The target was a DUF484 domain-containing protein from Betaproteobacteria.

Target sequence: MHSEQVLAFLDEHPDFLQQHAARYGLQAAPQNGERVISFVERQMLELKDQNRQLEAQLQQLIDRGQDNDRLLARLHRLTLALLAARGPGKLIAELQGGLSREFQLDRSALKLWHPAAEKDAEHYNARSEVQGLARNLVAPYCGPYVNDEVLSWFPATPVLQSFAQVALKDAAGQPFGILVLASDDPQRFTFDMHTQYLAQIGELVSAALLSALEAA

Starting minibinder sequence: LSIREQHEAVRDETLGKLDVIDAEASRGLAEAPPDKVEKWENMKTNIQNFRNQVEDLVFQNPDETDPAAVERIKARNFHQLEVFKELIERLRQ

Predicted complex (target, then binder):
């Protein structure tokens, strides 16, 4: 057995000499004994740090899952309220109430250009500019800025500082309306926020409105 | 210049400035760490939403007889460009 093989074994078993020190009459040399022990202690500290980091990551995933469950519960309650509404007028009233109650979205505007909504003077608007708002959206918009037409849909006070725009689409993907949400908080609807719940609200509202409008 | 030609000039100037911002956002997305990829993708989506609005001349000027509308639209477009620049800087940090 060559010494290189013995050294390789000892490198692979860092505690071997310490575990057998009495058998061989070894005293811990400051460099060899401390180096081997320090290596093991350093690895233990590294594993302890990794475990702490993994526990923090697990807690973040648990917290995100709880937030997602709360969002799904709010969407579920909104869905039930819309299903209970009979007719497009009551549906729109329940939508506004549900957005305020479940999502604290107190300032909304709804515009529709579906033919069955033509008699609803408050919500029907088939102007090319209004239809263009939805036509130009590839996904929900969040940001501080809207055009003058959209601003005209809201009271002048309070001064609104952030907006979300959500296209309402039929099964073929053709827009038949737009939902605009507004806030006086500039941080409510920012470009860098997750907007997935707005897309889900848009899909829910689109399905509910189409069902009510096509049944009328 | 007619009012329509003034709107077209504002559109073209806005799109030129937006192309620079869009390139910066593309670089940011390409370099993004995994936990920021979604934020950069949202930025690119909002840039595309705004590009579509600027390209739609009917959307930008529903009243062709109002010369003050050109200046209002220009001011709104340039404000939006500054918002994009600010958000890109925040995302890089």
């Amino acid at each position: 057995m060559h010494s290189e093989q013995v050294l390789a074994f000892l490198d692979e078993h860092p505690d071997f000499l310490q575990q057998h020190a009495a058998r061989y009459g070894l005293q811990a040399a400051p460099q060899n004994g401390e180096r081997v022990i320090s290596f093991v202690e350093r690895q233990m500290l590294e594993l302890k740090d990794q475990n702490r980091q993994l526990e923090a990551q697990l807690q973040q995933l648990i917290d995100r899952g709880q937030d997602n469950d709360r969002l799904l519960a709010r969407l579920h309650r909104l869905t039930l309220a819309l299903l209970a509404a009979r007719g497009p007028g009551k549906l729109i009233a329940e939508l506004q109430g549900g957005l305020s109650r479940e999502f604290q979205l107190d300032r909304s505007a709804l515009k529709l250009w579906h033919p069955a909504a033509e008699k609803d003077a408050e919500h029907y608007n088939a102007r090319s500019e209004v239809q263009g708002l939805a036509r130009n959206l590839v996904a929900p918009y969040c940001g501080p800025y809207v055009n003058d037409e959209v601003l005209s849909w809201f009271p002048a006070t309070p001064v609104l500082q952030s907006f979300a725009q959500v296209a309402l689409k039929d099964a073929a993907g053709q827009p038949f309306g737009i939902l605009v949400l507004a806030s006086d908080d500039p941080q409510r609807f920012t470009f860098d926020m997750h907007t997935q719940y707005l897309a889900q609200i848009g899909e829910l509202v689109s399905a509910a409105l189409l069902s009510a409008l096509e049944a009328a | 210049l007619s009012i329509r030609e003034q709107h077209e000039a504002v559109r073209d100037e806005t799109l030129g400035k937006l192309d620079v911002i869009d390139a910066e956002a593309s670089r940011g997305l390409a370099e993004a760490p995994p936990d920021k990829v979604e934020k950069w993708e949202n930025m690119k989506t909002n840039i595309q939403n705004f590009r579509n609005q600027v390209e739609d001349l009917v959307f930008q000027n529903p009243d062709e007889t109002d010369p003050a509308a050109v200046e209002r639209i220009k001011a709104r477009n340039f404000h939006q460009l500054e918002v994009f620049k600010e958000l890109i800087e925040r995302l890089r940090q």

All structures and binding outcomes described here were computed predictions, not laboratory measurements.

The first candidate carried Q53D, P62D and L91M, and the parent sequence, at this point the starting design, was predicted to be the better binder. In the parent, loop residue Pro62 rested against target Glu129, while Gln53 and Leu91 only grazed the target. The candidate could not be placed reliably, so repulsion between its Asp62 and target Glu129 was only a possible cause.

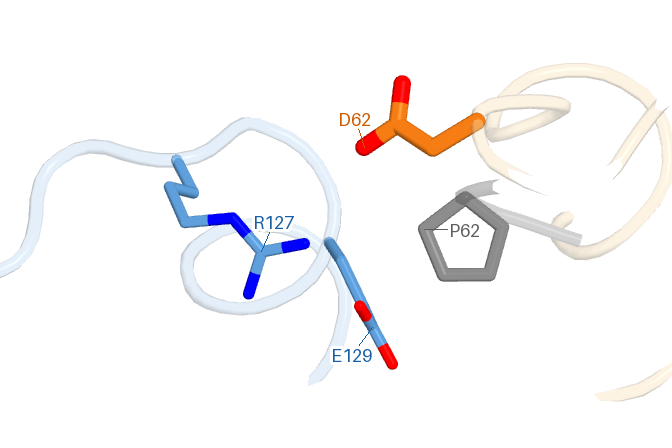
P62D laid onto the parent's pose near target Arg127 and Glu129, with the old side chain gray, the new one orange and target residues blue. Only one of the repeated predictions is pictured each time, with dashes for its possible hydrogen bonds; a bond that most other predictions lack is treated as absent in the text.

Q53M with Q80Y made the second candidate a stronger predicted binder. On the binder's third helix, Gln80 had touched target Phe191. Tyr80 kept that contact, lay against target Tyr141 and Tyr145, and hydrogen-bonded to both, while Met53 still only brushed target Asn136. A ring plausibly suited this aromatic patch, although neither mutation was tested alone. Both entered the parent sequence.

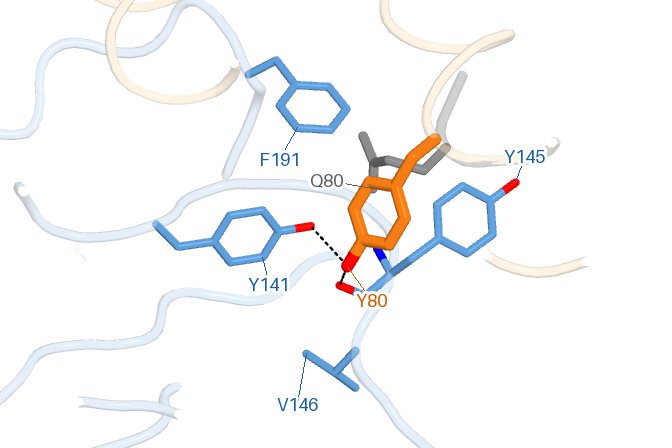
Q80Y among target Tyr141, Tyr145, Val146 and Phe191.

With N46M in place, the binder was predicted to underperform the parent sequence. Asn46, on the binder's second helix, had hydrogen-bonded to the backbone of target Cys142 and Phe191. Methionine lay against target Tyr141 and Phe191 but could not replace those bonds, and binder Asn42 lost contacts too. The site seemed to need a polar amide more than extra hydrophobic surface.

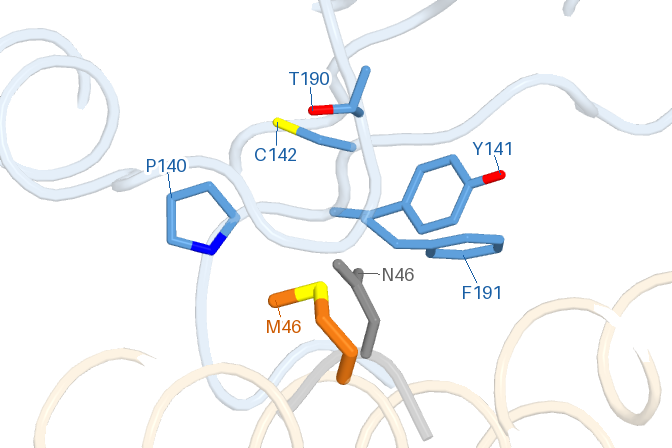
N46M beside target Tyr141, Cys142 and Phe191.

When the binder took on N52H, M53V and D56W, its predicted engagement with the target was greatly impaired. On the second helix, Asn52 and Asp56 had hydrogen-bonded to target Asn136, and Asp56 had formed a salt bridge with target Arg135. No dependable pose emerged for the candidate. Bulky rings may have disrupted this polar patch, but the valine could also have contributed.

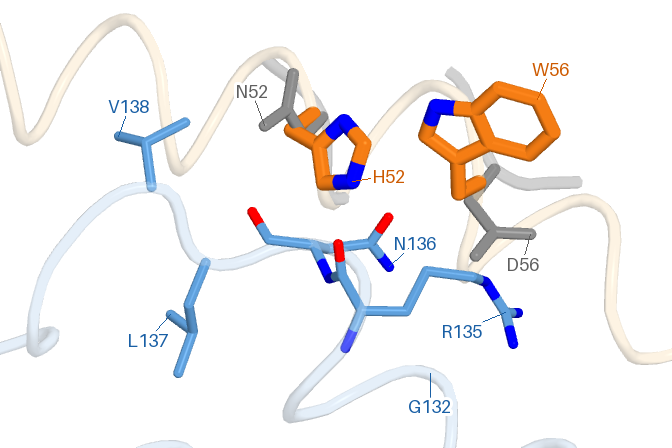
D56W and N52H laid onto the parent's pose near target Arg135 and Asn136.

Under F84M, the modelled interface became much stronger. Both the old and the new side chain, on the third helix, touched target Phe191. Nearby, binder Ile47 now reached that ring, Met43 met target Asp192, and Asn49 bonded to the backbone of target Pro140, although Phe59 and Tyr80 gave up some contacts. Flexible methionine perhaps let the helices settle better than a rigid ring had. The mutation was carried forward.

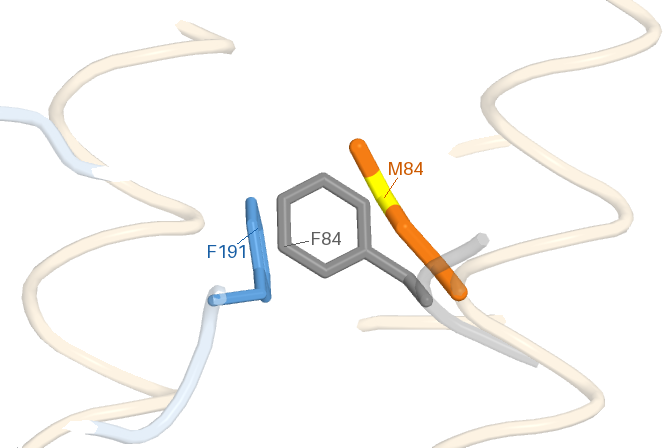
F84M next to target Phe191.

The candidate with Y80T and E82D was a predicted hit comparable to the parent sequence. Thr80 gave up the tyrosine's contacts with target Tyr141 and Pro144 but still touched Tyr145 and Phe191. Binder position 82 had no steady contact in either form. Binder Phe50 and Met53 now met target Tyr145, which may have compensated for the missing ring. The parent was retained.

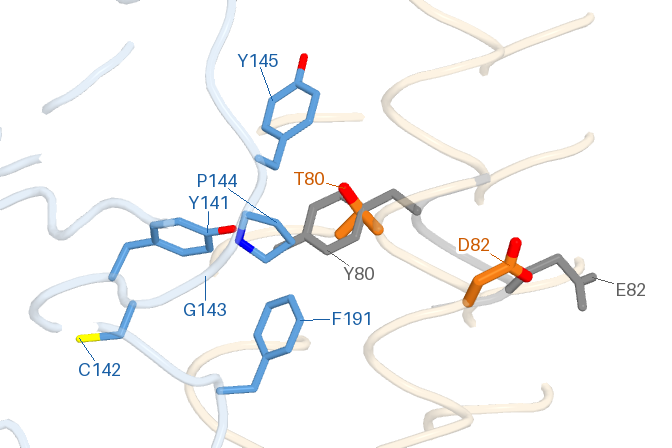
Y80T and E82D with target Tyr141, Pro144, Tyr145 and Phe191.

Against a candidate bearing I47E, N49T and D63H, the parent sequence was predicted to be by far the better binder. Binder Asn49 had bonded to the backbone of target Val138, Ala139 and Pro140, whereas the shorter threonine held only the Val138 bond. Glu47 scarcely reached target Phe191, and His63 lost the aspartate's salt bridge to target Arg127. Any of these losses could have mattered.

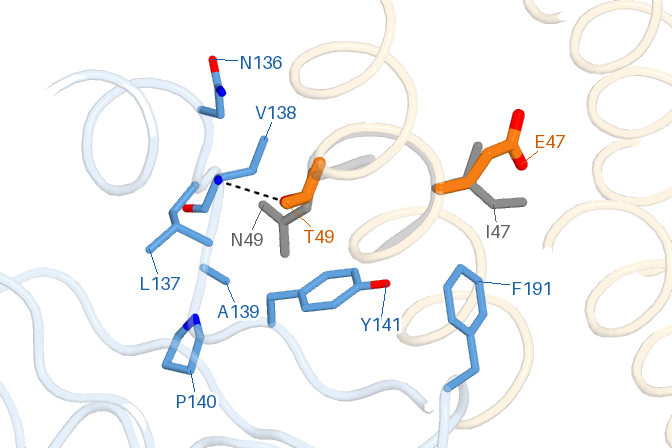
N49T and I47E with target Val138, Ala139, Pro140 and Phe191.

N49S, E64I and Y80T left an about equally good predicted binder. Ser49 bonded only to the backbone of target Val138, Thr80 touched target Tyr145, and binder position 64 made no lasting contact. A new backbone bond between binder Met43 and target Phe191 may have offset the losses. Asn49 thus appeared replaceable in this setting, though the parent sequence stayed unchanged.

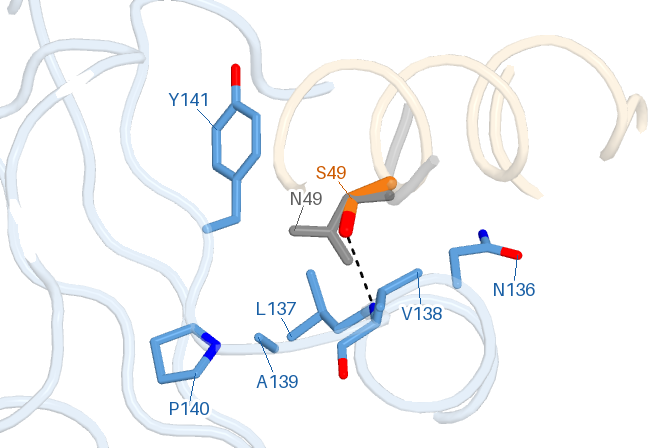
N49S along target residues Asn136 to Tyr141.

With M43L and P62K in place, the binder was expected to fall short of the parent sequence. Leu43 kept the methionine's contact with target Phe191 but not with Asp192, and Lys62 formed a salt bridge with target Glu129. That pairing was perhaps outweighed by losses elsewhere, including binder Asp56's bridge to target Arg135 and Asn49's bond to target Pro140.

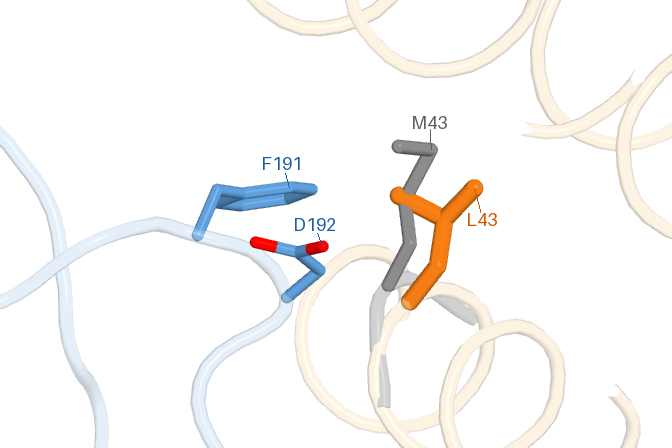
M43L beside target Phe191 and Asp192.

When the binder took on M43L, Q48A and Y80T, its computed engagement was roughly preserved. Leu43 made a backbone-to-backbone hydrogen bond with target Phe191, while Ala48 largely lost the glutamine's contact with target Val138. Thr80 let go of target Tyr141, and binder Phe50 and Met53 reached target Tyr145. Gains and losses apparently balanced, and the parent was kept.

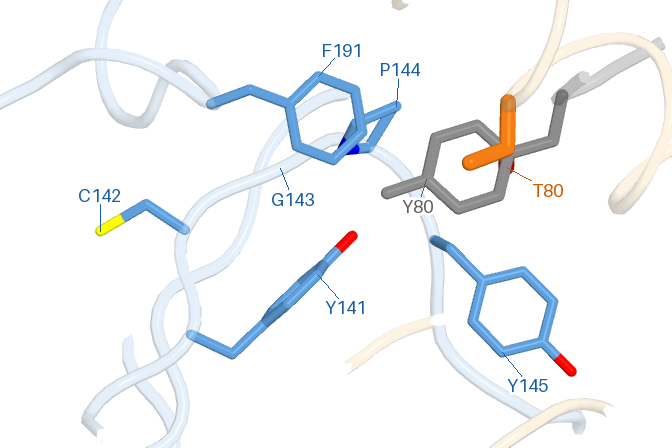
Y80T facing target Tyr141, Pro144, Tyr145 and Phe191.

Under M53H, the predicted interface became much weaker. In the parent sequence, Met53 lay against target Tyr141, whereas histidine only skimmed target Asn136 and Asn147. Binder Lys39 and Met43 also lost their hold on target Asp192. This lone mutation suggested that a flexible hydrophobic chain suited the position much better than a polar ring.

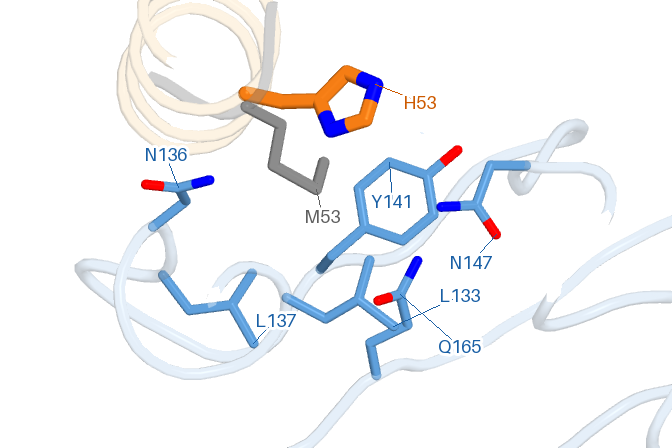
M53H among target Asn136, Tyr141 and Asn147.

The candidate with N49I and N52L was a far weaker predicted hit than the parent sequence. Ile49 still touched the target loop around Val138, and Leu52 still touched target Asn136, but the asparagines' hydrogen bonds were gone. Covering polar backbone groups without offering them a partner was a likely cost.

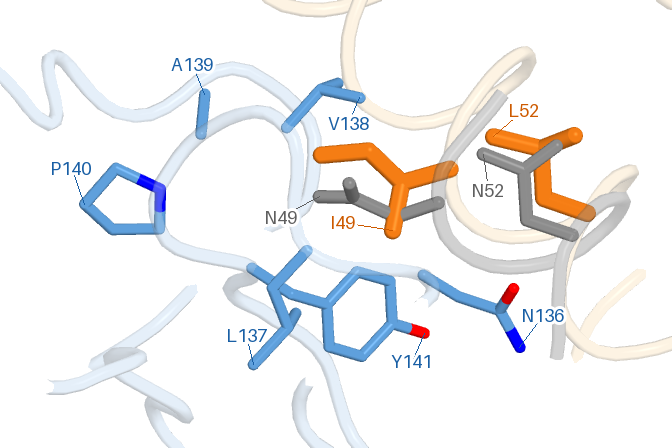
N49I and N52L along target residues Asn136 to Tyr141.

When E38D and L91M were tried, the parent sequence remained much the better predicted binder. Asp38 sat against target His194 and Met91 against target Asp192, where the old side chains had made only glancing contact. Binder Met43, Asn49 and Val58 lost some packing, but the contacts did not readily explain so large a drop.

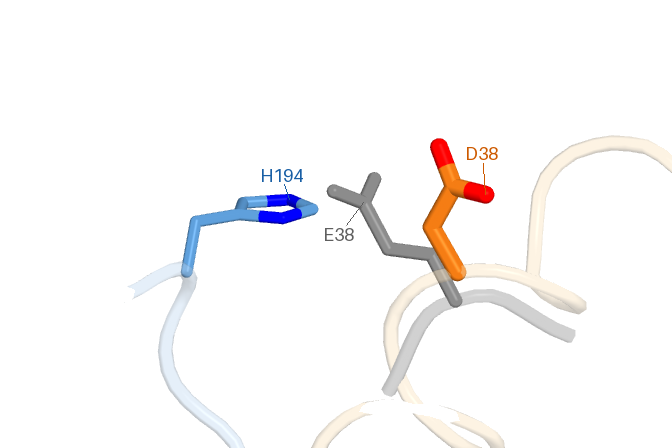
E38D beside target His194.

N42I, N61Y and P62D left a far weaker predicted binder. Ile42 still touched target Asp192, Met193 and His194 but lacked the asparagine's bond to the Asp192 backbone. Tyr61 lost contact with target Asn147, and Asp62 hardly met the like-charged target Glu129. Binder Asn46 and Asn49 also lost bonds to the target backbone, so the damage may have been widely shared.

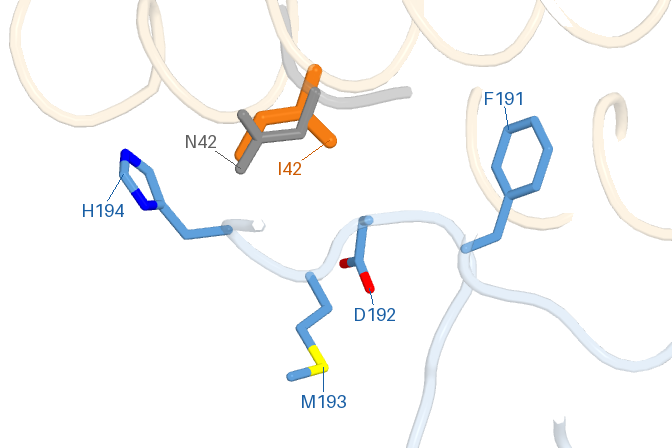
N42I with target Phe191, Asp192, Met193 and His194.

With M43L, P62K and Y80T in place, the candidate was predicted to outbind the parent sequence. Leu43 bonded through its backbone to target Phe191, and Lys62 paired with target Glu129. Thr80 kept contact with target Tyr145 and Phe191, perhaps leaving room for binder Phe50 and Met53 to settle on Tyr145. M43L and P62K had fared worse without Y80T, so threonine helped in this background, although the similar contacts of the two candidates left the reason uncertain. All three mutations were carried forward.

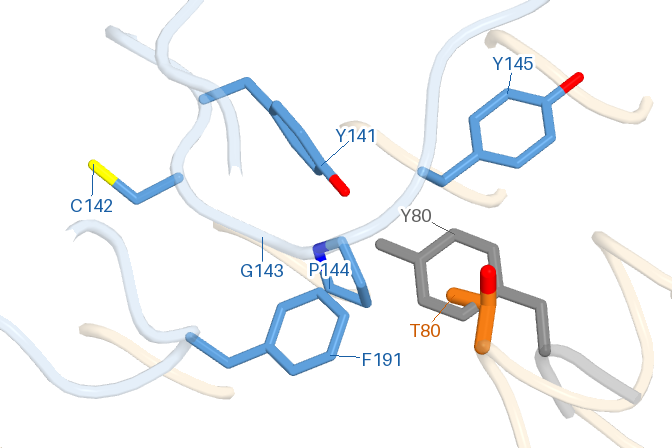
Y80T near target Tyr141, Pro144, Tyr145 and Phe191.

When the binder took on W40F and N42D, its expected engagement was about the same. Binder position 40 had no steady target contact before or after. Asp42 lost the asparagine's bonds to the backbone of target Asp192 and Met193 but lay against both residues, suggesting that those bonds were dispensable here. Neither mutation was kept.

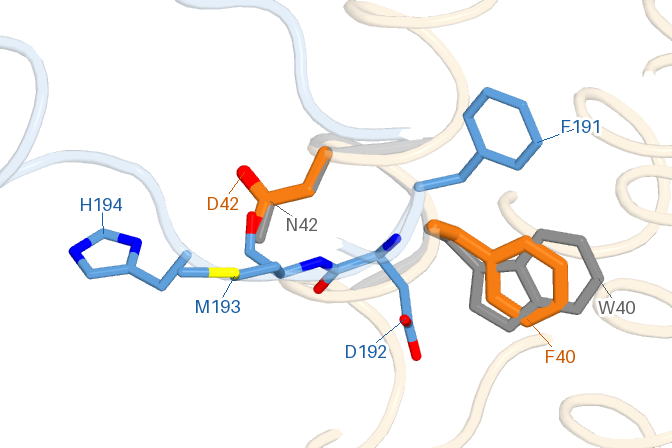
N42D and W40F with target residues Phe191 to His194.

The best design overall carried M43L, Q53M, P62K, Q80T and F84M relative to the start. It had a confidently modelled interface and was predicted to bind far better than the starting design.

Final sequence: LSIREQHEAVRDETLGKLDVIDAEASRGLAEAPPDKVEKWENLKTNIQNFRNMVEDLVFQNKDETDPAAVERIKARNFHTLEVMKELIERLRQ

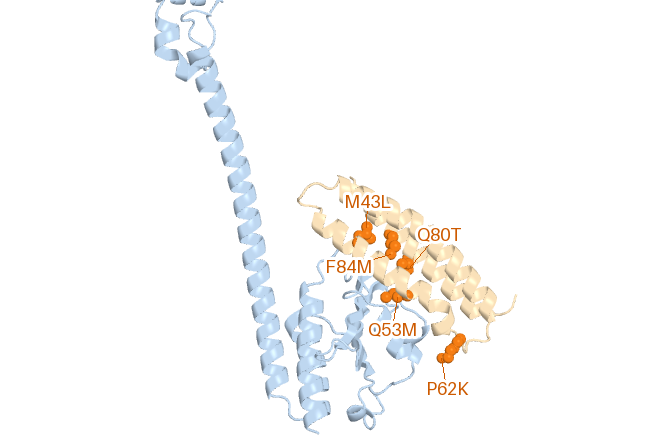
The whole final complex, with the target pale blue, the binder pale orange and side chains that differ from the start as orange spheres.

The predictions favored a binder that covered the target's aromatic patch of Tyr141, Tyr145 and Phe191 with hydrophobic side chains, namely Leu43, Phe50, Met53, Val83, Met84 and Leu87. The clearest evidence was for methionine, over histidine at 53 and over phenylalanine at 84. Binder position 80 accepted tyrosine or threonine, with threonine preferred alongside Leu43 and Lys62.

Around that patch, the predictions favored polar partners. Binder Asn46, Asn49 and Asn52 bonded to exposed target backbone, Asp56 to target Asn136, and Lys62 to target Glu129, though that salt bridge was not sufficient for a gain. Serine at 49 and aspartate at 42 were tolerated in combinations. The changes to avoid were hydrophobic replacements of the backbone-binding asparagines, most clearly at 46, and, judging only from grouped mutations, bulky rings at 52 and 56, acids at 47 and 62, and E38D paired with L91M.